Mutating an antibody Fv against an ester cyclase

The target is the ester cyclase from Dehalobacterium formicoaceticum: MTIEQNKGVIRDLIEENSVDGIDELCALNFVGHLPYFPVPVGKAEFLEFAKMLFTAFPDLNHDIEFQVAENDIVTSCINVSGTHLGEFKVGENEGIPATGNKVEFYDLLIARMENGKAVEIWAQLDALGLLRQLGAPFLK

The starting Fv, with its heavy chain (HC) and light chain (LC) each numbered sequentially: VH: EVQLQQSGPDLVKPGASVKISCKTSGYTITDYSMHWVKQSHGKSLEWIGGIRKGGRRTSYNQKFKDKATMTVDKSSSTGYMELRSLTSEDSAVYYCTRDGEDKGMKNIFAYWGQGTLVTVSS VL: DIQMTQTTSSLSASLGDRVTITCSASQGNINQLNWYQQKPDGTVKLLIYYVSKLYSGVPSRFSGSGSGTDYSLTISNLEPEDIATYYCQQTFSLPMTFGGGTKLEIK

Structure prediction before any mutation:
């Protein structure tokens, strides 16, 4: 796979922003380094996290600012926006009910590619900033 | 003004194929997803599939993946759906649709064609 | 697949009535749920998206609500042009699926 083909796959993954896109474009042995998770997770956990996000922000939108790529790595800088219209809940913690608040933040997404699929992803976003926009109290 | 104009009614024989057109105006056809929906006589709506990025990305309802083929012709701003190996169960009204204006309106069918009646003679 | 159920297939109401049409999903917490109106001539229009957001140009007498598995469309003041069949649709996961429809008649 060429660098441009890999960038195209990750662009589709980001822009489609869907459970079915993740299922198609991420490998079966996928490993995700995701916000709010203290350890890496597999594809099943990534799909559940994505479902939570789409429930919480049904209008979630990704605007790619730029992509850079080298060898099997694609890095994307993404402006993420949406409206908090459903419960935001990660894991077994008590969730944040819909607030109606609009959110906007940047996400840096690094993907390792193999055979035209994402096999490993690192997502780094302003996790505290997002919780602040949702009105969540901070830990002291 | 966004418009979706579908081809007229078709009467076809069992085992044949039919190709339904959906001519678009008021926007660039490759900028939005087009979807196809089946409505059998007196019955609910069934999603057949969606086509985006001029045909580079497609998704089909598994029920229809061996029945329907969707394409887009950018030069004529027209989408097509071909139904093959027709049986009486394919007799229905078929709609093309487009997503809403905003980026947050994916898979929200804001614009609908007028429908195309396909009748498969027995 | 997520199944969408509209248990009421036909509903009669008088002009000016408040009418509620319901839709149940086989899986909970679906916030990608839309409502469509199909007129007797076959014309289909979007009314509501994301459970409760009113589409541009739709009269304010239409509203949507729901959570979990249970969703509803409400018409607060029934008018003659509201004679139609109403469908819910989930777009949370593929295949997208529709409810069976509720035909609204004015009597």
């Amino acid at each position: 796979m060429t660098i441009e083909q890999n960038k195209g796959v990750i662009r589709d993954l980001i822009e489609e922003n869907s459970v079915d896109g993740i299922d198609e474009l991420c490998a079966l042995n996928f490993v995700g380094h995701l916000p709010y998770f203290p350890v890496p997770v597999g594809k099943a956990e990534f799909l559940e996290f994505a479902k939570m996000l789409f429930t919480a922000f049904p209008d979630l939108n990704h605007d790619i600012e730029f992509q850079v790529a080298e060898n099997d790595i694609v890095t994307s800088c993404i402006n993420v926006s949406g409206t908090h219209l459903g419960e935001f809940k990660v894991g077994e913690n008590e969730g944040i009910p819909a607030t109606g608040n609009k959110v906007e933040f940047y996400d840096l997404l690094i993907a390792r590619m193999e055979n035209g699929k994402a096999v490993e992803i690192w997502a780094q976003l302003d996790a505290l900033g997002l919780l602040r926009q949702l009105g969540a109290p901070f830990l002291k | 003004e966004v418009q979706l104009q579908q081809s007229g009614p078709d009467l076809v024989k069992p085992g044949a194929s039919v190709k339904i057109s959906c001519k678009t105006s008021g926007y660039t056809i490759t900028d939005y997803s087009m979807h196809w929906v089946k409505q059998s006589h007196g019955k609910s709506l069934e999603w057949i599939g969606g086509i985006r990025k001029g045909g580079r990305r497609t998704s089909y309802n598994q029920k229809f993946k061996d029945k329907a083929t969707m394409t887009v012709d950018k030069s004529s701003s027209t989408g097509y759906m071909e139904l093959r190996s027709l049986t009486s169960e394919d007799s229905a009204v078929y709609y093309c649709t487009r997503d809403g204006e905003d980026k947050g309106m994916k898979n929200i069918f804001a614009y609908w064609g007028q429908g195309t009646l396909v009748t498969v003679s027995s | 697949d997520i199944q969408m159920t509209q248990t009421t297939s036909s509903l009669s109401a008088s002009l000016g009535d408040r009418v509620t049409i319901t839709c149940s999903a086989s899986q909970g917490n679906i916030n990608q749920l839309n409502w469509y109106q199909q007129k007797p001539d076959g014309t289909v229009k979007l009314l509501i998206y994301y459970v409760s957001k009113l589409y541009s140009g739709v009269p304010s007498r239409f509203s949507g609500s729901g959570s979990g598995t249970d969703y509803s469309l409400t018409i607060s003041n029934l008018e003659p042009e509201d004679i139609a069949t109403y469908y819910c649709q989930q777009t949370f996961s593929l295949p997208m699926t529709f409810g069976g429809g509720t035909k609204l008649e004015i009597k």

Nothing here is measured in a lab: the structures and the effect of each mutation are all computer predictions.

Trial 1. In the starting design, the first reference, LC F92 in CDR-L3 rests against target K51. What is the predicted binding verdict on LC F92L?

Result: Unfavorable, with much weaker predicted binding. Leucine only grazes target V19, K51, F54 and T55. It probably lacks the reach and flat face that let phenylalanine lie against this helical surface.

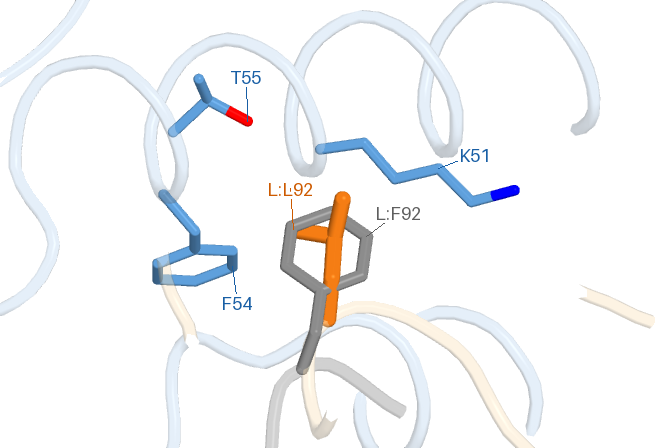
LC F92L, with the old side chain in gray, the new one in orange and target K51, F54 and T55 in blue. These views use one predicted model apiece and draw its polar contacts as dashes; the description keeps to bonds found in a majority of the models.

Trial 2. LC S52 in CDR-L2 has no lasting target contact, while LC L94 in CDR-L3 touches target D20 and hydrogen-bonds to it through its own backbone. Should we expect LC S52F with LC L94F to leave binding intact, or change it?

Result: Change it, for the better, in the prediction, and both mutations enter the reference. LC F52 reaches target L85, and LC F94 keeps both contacts with target D20. Elsewhere HC R57 gains a salt bridge to target D12, and LC N31 loses its packing against target P58. The new hydrophobic contact is a plausible cause, but neither mutation is tested alone.

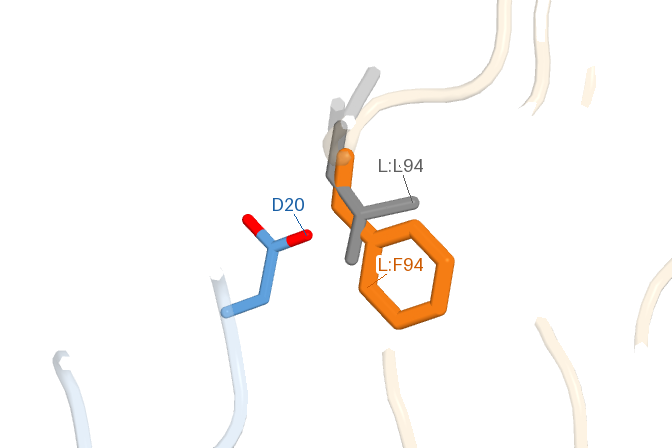
LC L94F beside target D20.

Trial 3. LC Y50 in CDR-L2 lies against target loop residues P58 and D59 and hydrogen-bonds to the P58 backbone. Suppose LC Y50A were present. Would the Fv become a poorer binder?

Result: No, it is predicted to be a better one, and it becomes the reference. Alanine keeps only the packing against target P58. However, LC N31 regains that proline, the HC G104 backbone hydrogen-bonds to target N61, and HC R57 packs against target E16 while losing its salt bridge to target D12. Removing the ring may let the surrounding loops settle closer.

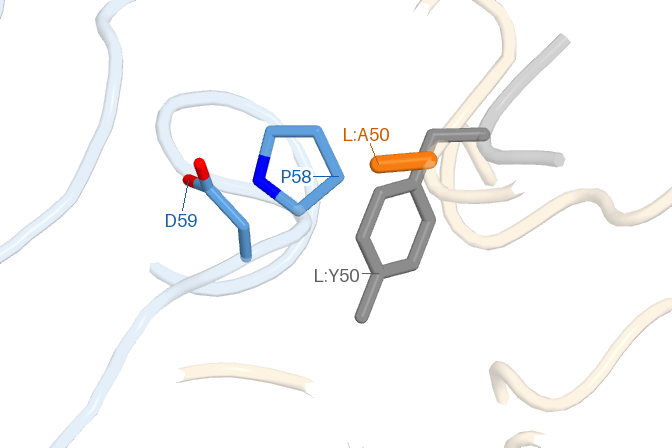
LC Y50A with target P58 and D59.

Trial 4. HC R57 in CDR-H2 forms salt bridges with target E16 and E24 and lies against target D12, E16 and L25. LC K53 in CDR-L2 forms a salt bridge with target D59. What is the verdict on HC R57N with LC K53Y?

Result: Unfavorable, with far weaker computed binding. The Fv cannot be placed reliably on the target, so its new contacts are unknown. Losing positive charge opposite an acidic surface may be responsible, but the two mutations cannot be separated here.

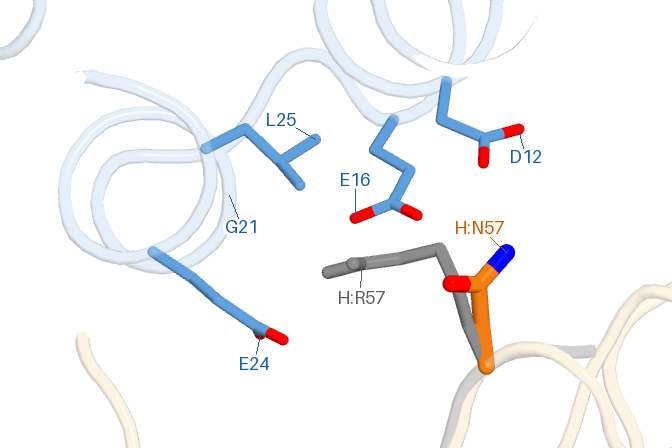
HC R57N, overlaid on the reference pose, with target D12, E16, G21, E24 and L25.

Trial 5. LC S93 in CDR-L3 only brushes target D20. Should we expect LC S93A to preserve binding, or alter it?

Result: Alter it, for the worse, as modelled. Alanine brushes target D20 just as lightly. Elsewhere HC K106 picks up target E15, and LC K53 stops packing against target D59. These shifts do not clearly explain the loss.

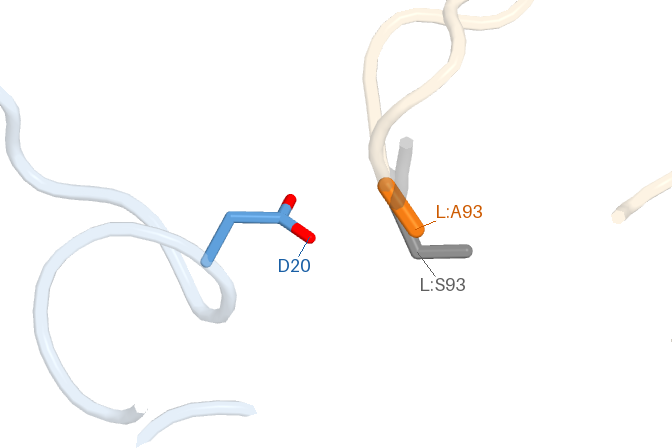
LC S93A next to target D20.

Trial 6. HC R56 in CDR-H2 forms a salt bridge with target D12, touches target G8 and hydrogen-bonds to the G8 backbone. Suppose HC R56K were present. Would the Fv bind more poorly?

Result: Yes, much more poorly, according to the prediction. Lysine makes no stable target contact, and nearby HC K53 loses its salt bridge to target E15. Charge alone seems insufficient here, perhaps because the site needs arginine's length and its several hydrogen-bond donors.

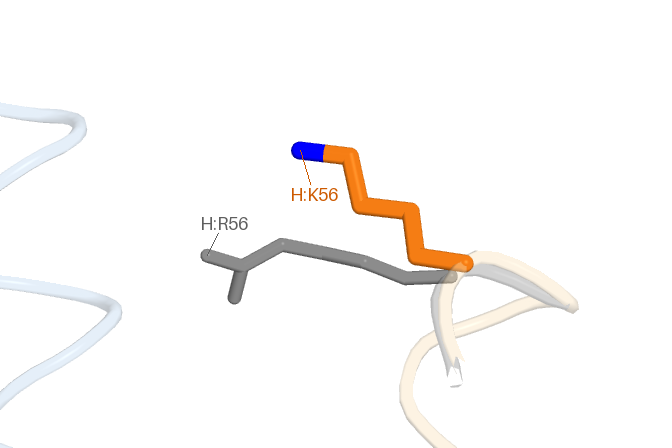
HC R56K, with the reference overlaid on the new pose and no target residue near enough to draw.

Trial 7. HC R57 pairs with E16 and E24 in an acidic, helical region of the target. What is the binding verdict on HC R57E?

Result: Unfavorable, with predicted binding much weaker and no trustworthy bound arrangement. Glutamate probably repels the carboxylates that arginine attracts. This single mutation also makes the loss of HC R57 a plausible contributor in trial 4.

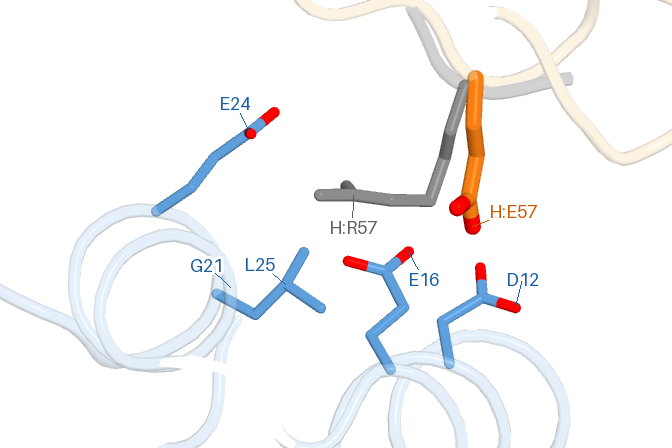
HC R57E, placed on the reference pose, with target D12, E16, G21, E24 and L25.

Trial 8. HC K103 in CDR-H3 meets a target strand, resting on N61 and forming a salt bridge with D63. Should we expect HC K103Y to leave binding intact, or change it?

Result: Change it, with a large predicted loss. Tyrosine scarcely meets target N61, and the salt bridge is gone. A neutral ring appears to be a poor substitute for a flexible, positive side chain on this polar patch.

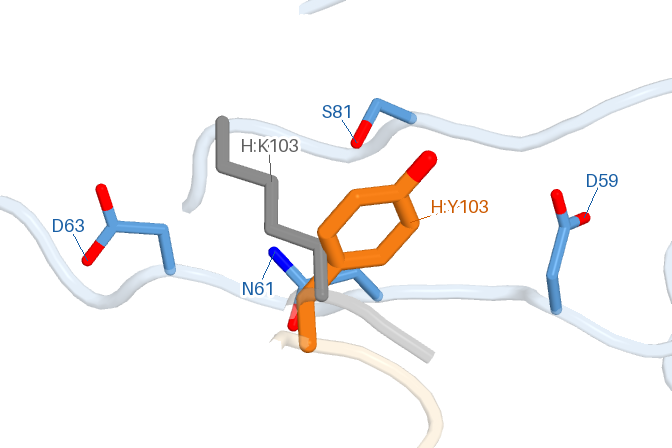
HC K103Y with target D59, N61, D63 and S81.

Trial 9. In the current reference, LC F92 lies against both target K51 and target F54. Suppose LC F92H were present. Would the Fv become a poorer binder?

Result: Yes, it is predicted to be a far poorer one. Its position on the target is too uncertain to read contacts from. Histidine is aromatic but smaller and more polar, so together with the leucine result this suggests that the site favors a large, nonpolar ring.

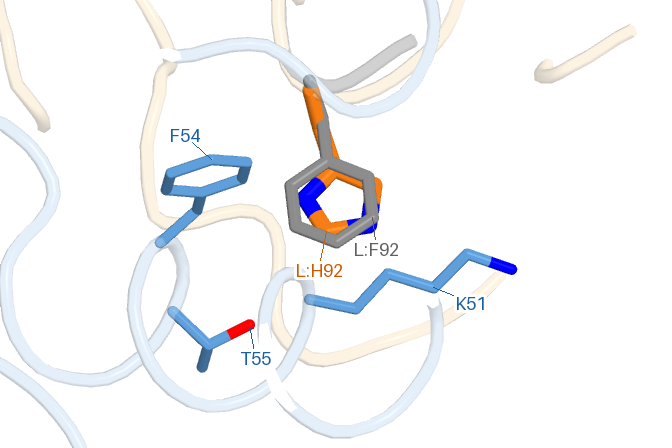
LC F92H, overlaid on the reference pose, with target K51, F54 and T55.

Trial 10. HC R56 holds target G8 and D12 in the reference. What is the verdict on HC R56V?

Result: Unfavorable, with much weaker modelled binding. Valine keeps no regular contact with the target. HC K53 loses its salt bridge to target E15 and HC R57 comes away from target D12, although HC K106 gains packing against target E15 and E16. A short, nonpolar side chain presumably cannot replace arginine's polar bonds, which may also steady the rest of CDR-H2.

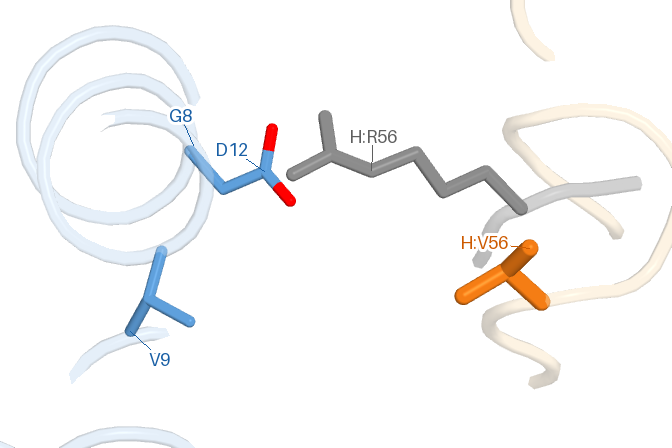
HC R56V with target G8, V9 and D12.

Trial 11. LC F92 rests on target K51 and F54, while LC F94 touches target D20 and makes a backbone hydrogen bond to it. Should we expect LC F92Y with LC F94R to preserve binding, or change it?

Result: Change it, much for the worse, in the prediction. LC Y92 keeps target K51 but loses target F54. LC R94 still touches target D20 and trades the backbone hydrogen bond for a salt bridge. Either lost contact could matter, and the new charge pair does not rescue the combination.

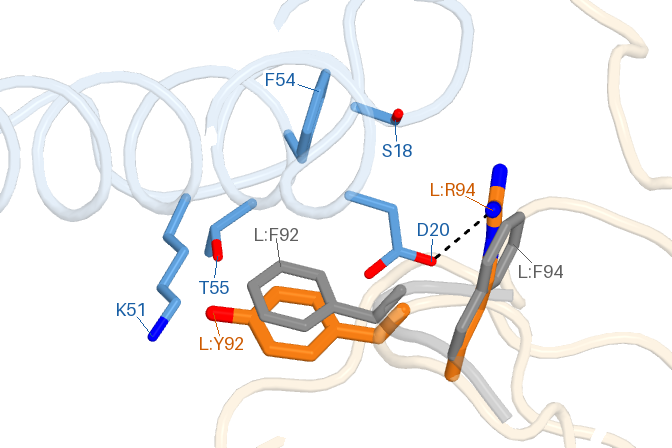
LC F92Y and LC F94R with target S18, D20, K51, F54 and T55.

Trial 12. LC N31 in CDR-L1 hydrogen-bonds to the backbones of target T55 and L85 and nestles against target T55 and P58. Suppose LC N31I were present. Would binding suffer?

Result: Yes, predicted binding falls sharply, and no dependable placement emerges. Isoleucine's side chain cannot form hydrogen bonds, so the likely cost is the amide that links a target helix to a target loop.

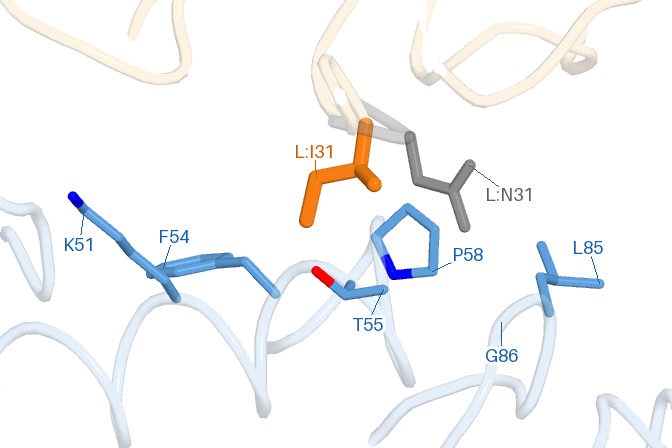
LC N31I with target K51, F54, T55, P58, L85 and G86.

Trial 13. HC R56 spans the backbone of target G8 and the carboxylate of target D12. What is the binding verdict on HC R56I?

Result: Unfavorable, with far weaker expected binding and no well-defined complex. With lysine and valine also faring badly, it seems that neither charge nor hydrophobic bulk can stand in for arginine's guanidinium group.

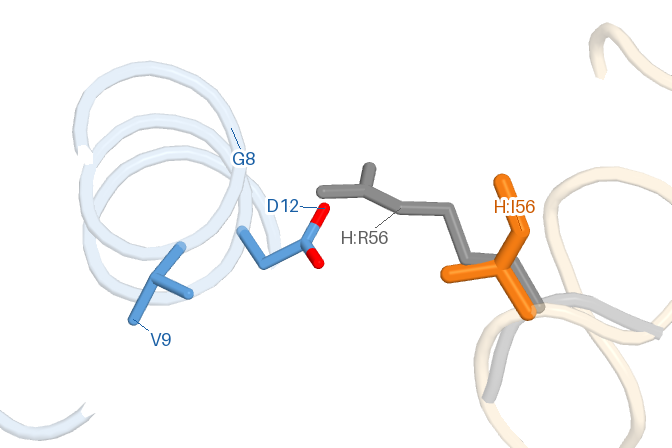
HC R56I, set onto the reference pose, with target G8, V9 and D12.

Trial 14. HC K103 touches target N61 and pairs with target D63. Should we expect HC K103T to leave binding intact, or change it?

Result: Change it, with a steep computed decline. Threonine has no persistent target contact. HC M105 now touches target D59, but LC N31 loses its hydrogen bond to target L85. Since both a small and a large neutral residue fare badly here, lysine's charge and reach are probably what count.

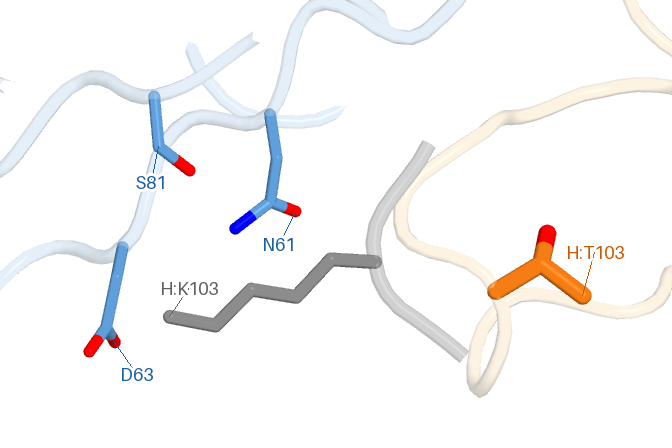
HC K103T with target N61, D63 and S81.

Trial 15. LC K53 lies against target loop residue D59 and forms a salt bridge with it. Suppose LC K53L were present. Would the Fv become a poorer binder?

Result: No, it is predicted to be a better one, and the mutation joins the reference. Leucine gives up the salt bridge but still touches target D59 and adds target L85, which LC F52 also contacts. LC Q32 gains packing against target F54. The larger hydrophobic patch may be worth more than a charge pair that has to compete with water.

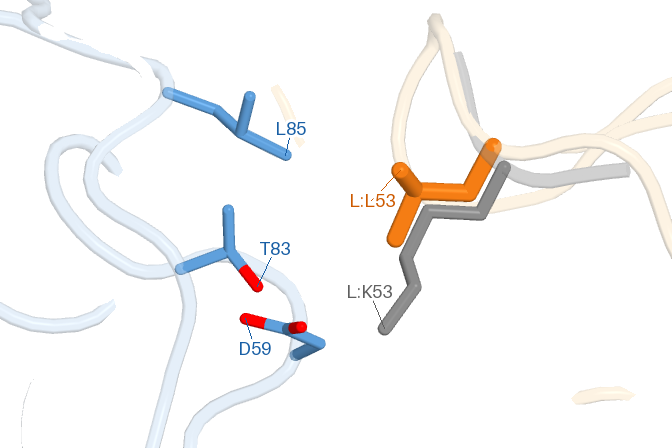
LC K53L with target D59, T83 and L85.

Trial 16. LC N31 bonds to the backbones of target T55 and L85, and LC F52 leans on target L85. What is the verdict on LC N31Y with LC F52N?

Result: Unfavorable, with much weaker predicted binding. LC Y31 touches target K51 instead, and LC N52 has no consistent partner. Also lost are the salt bridge from HC K103 to target D63 and the backbone hydrogen bonds from HC G104 to target N61 and from LC N29 to target T55. Losses across both chains suggest that the Fv shifts, though neither mutation can be singled out.

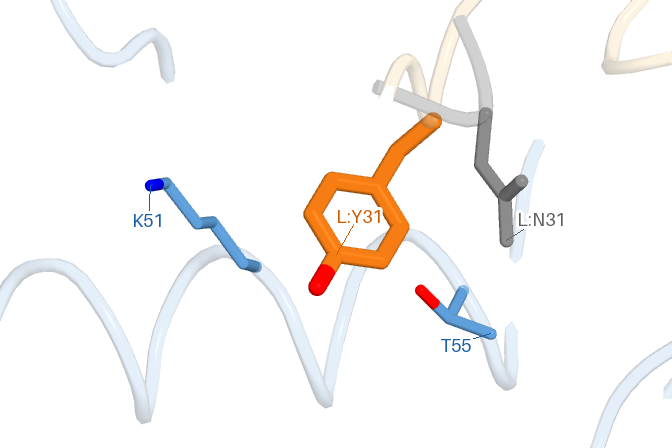
LC N31Y, with the reference overlaid on the new pose, beside target K51 and T55.

Trial 17. LC A50 sits against target P58. Should we expect LC A50L to preserve binding, or alter it?

Result: Alter it, much for the worse, as computed. Leucine touches target P58 and D59, as tyrosine does in the starting design. Meanwhile HC G104 loses its hydrogen bond to target N61, and LC N31 and LC Q32 lose packing against target T55 and F54, respectively. Bulk here probably props the interface apart, which agrees with trial 3.

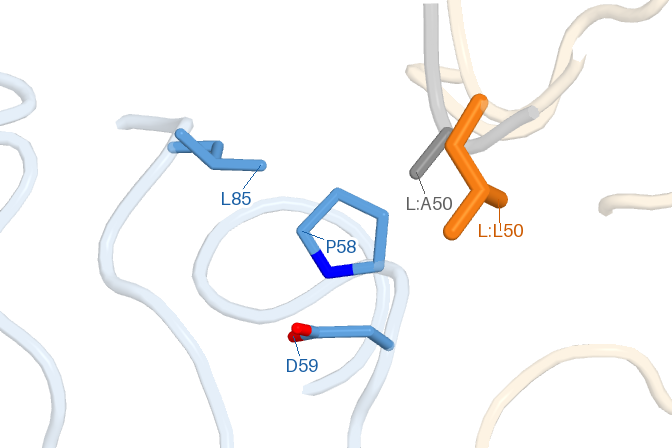
LC A50L with target P58, D59 and L85.

The best design overall is the reference from trial 15, carrying LC Y50A, S52F, K53L and L94F with an unchanged HC. It is predicted to bind far better than the start, and its interface is modelled with confidence.

Its sequence is: VH: EVQLQQSGPDLVKPGASVKISCKTSGYTITDYSMHWVKQSHGKSLEWIGGIRKGGRRTSYNQKFKDKATMTVDKSSSTGYMELRSLTSEDSAVYYCTRDGEDKGMKNIFAYWGQGTLVTVSS VL: DIQMTQTTSSLSASLGDRVTITCSASQGNINQLNWYQQKPDGTVKLLIYAVFLLYSGVPSRFSGSGSGTDYSLTISNLEPEDIATYYCQQTFSFPMTFGGGTKLEIK

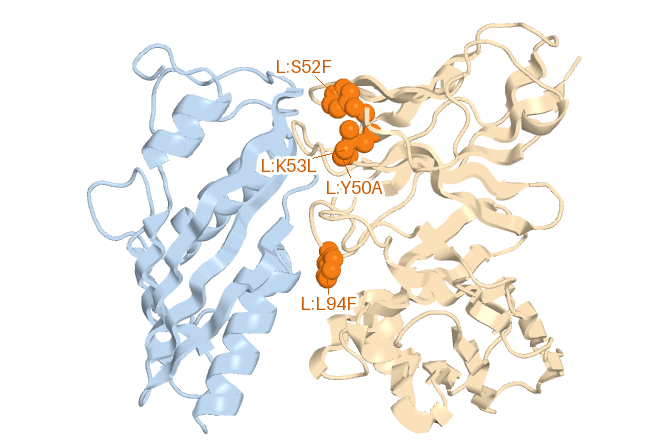
The whole final complex, with the target in pale blue, the binder in pale orange and the side chains that differ from the start as orange spheres.

The predictions favor long, positive HC side chains opposite the target's acidic residues: arginine at HC 56 for target D12, arginine at HC 57 for target E16 and E24, and lysine at HC 103 for target D63. HC R52 and HC K53 add salt bridges to target E16 and E15, though neither is tested by mutation.

On the LC, they favor asparagine at 31 to bond with the target backbone, phenylalanine at 92 against target K51 and F54, and a small residue at 50 beside target P58. Hydrophobic residues at LC 52 and 53 appear to suit target L85, although the benefit of LC F52 cannot be separated from that of LC F94, whose backbone bonds to target D20. Serine is preferred over alanine at LC 93, for unclear reasons.

The predictions argue against removing or reversing the tested HC charges, substituting even lysine at HC 56, replacing the amide at LC 31, making LC 92 smaller or more polar, and adding bulk at LC 50, where an extra local contact comes with losses elsewhere in the interface.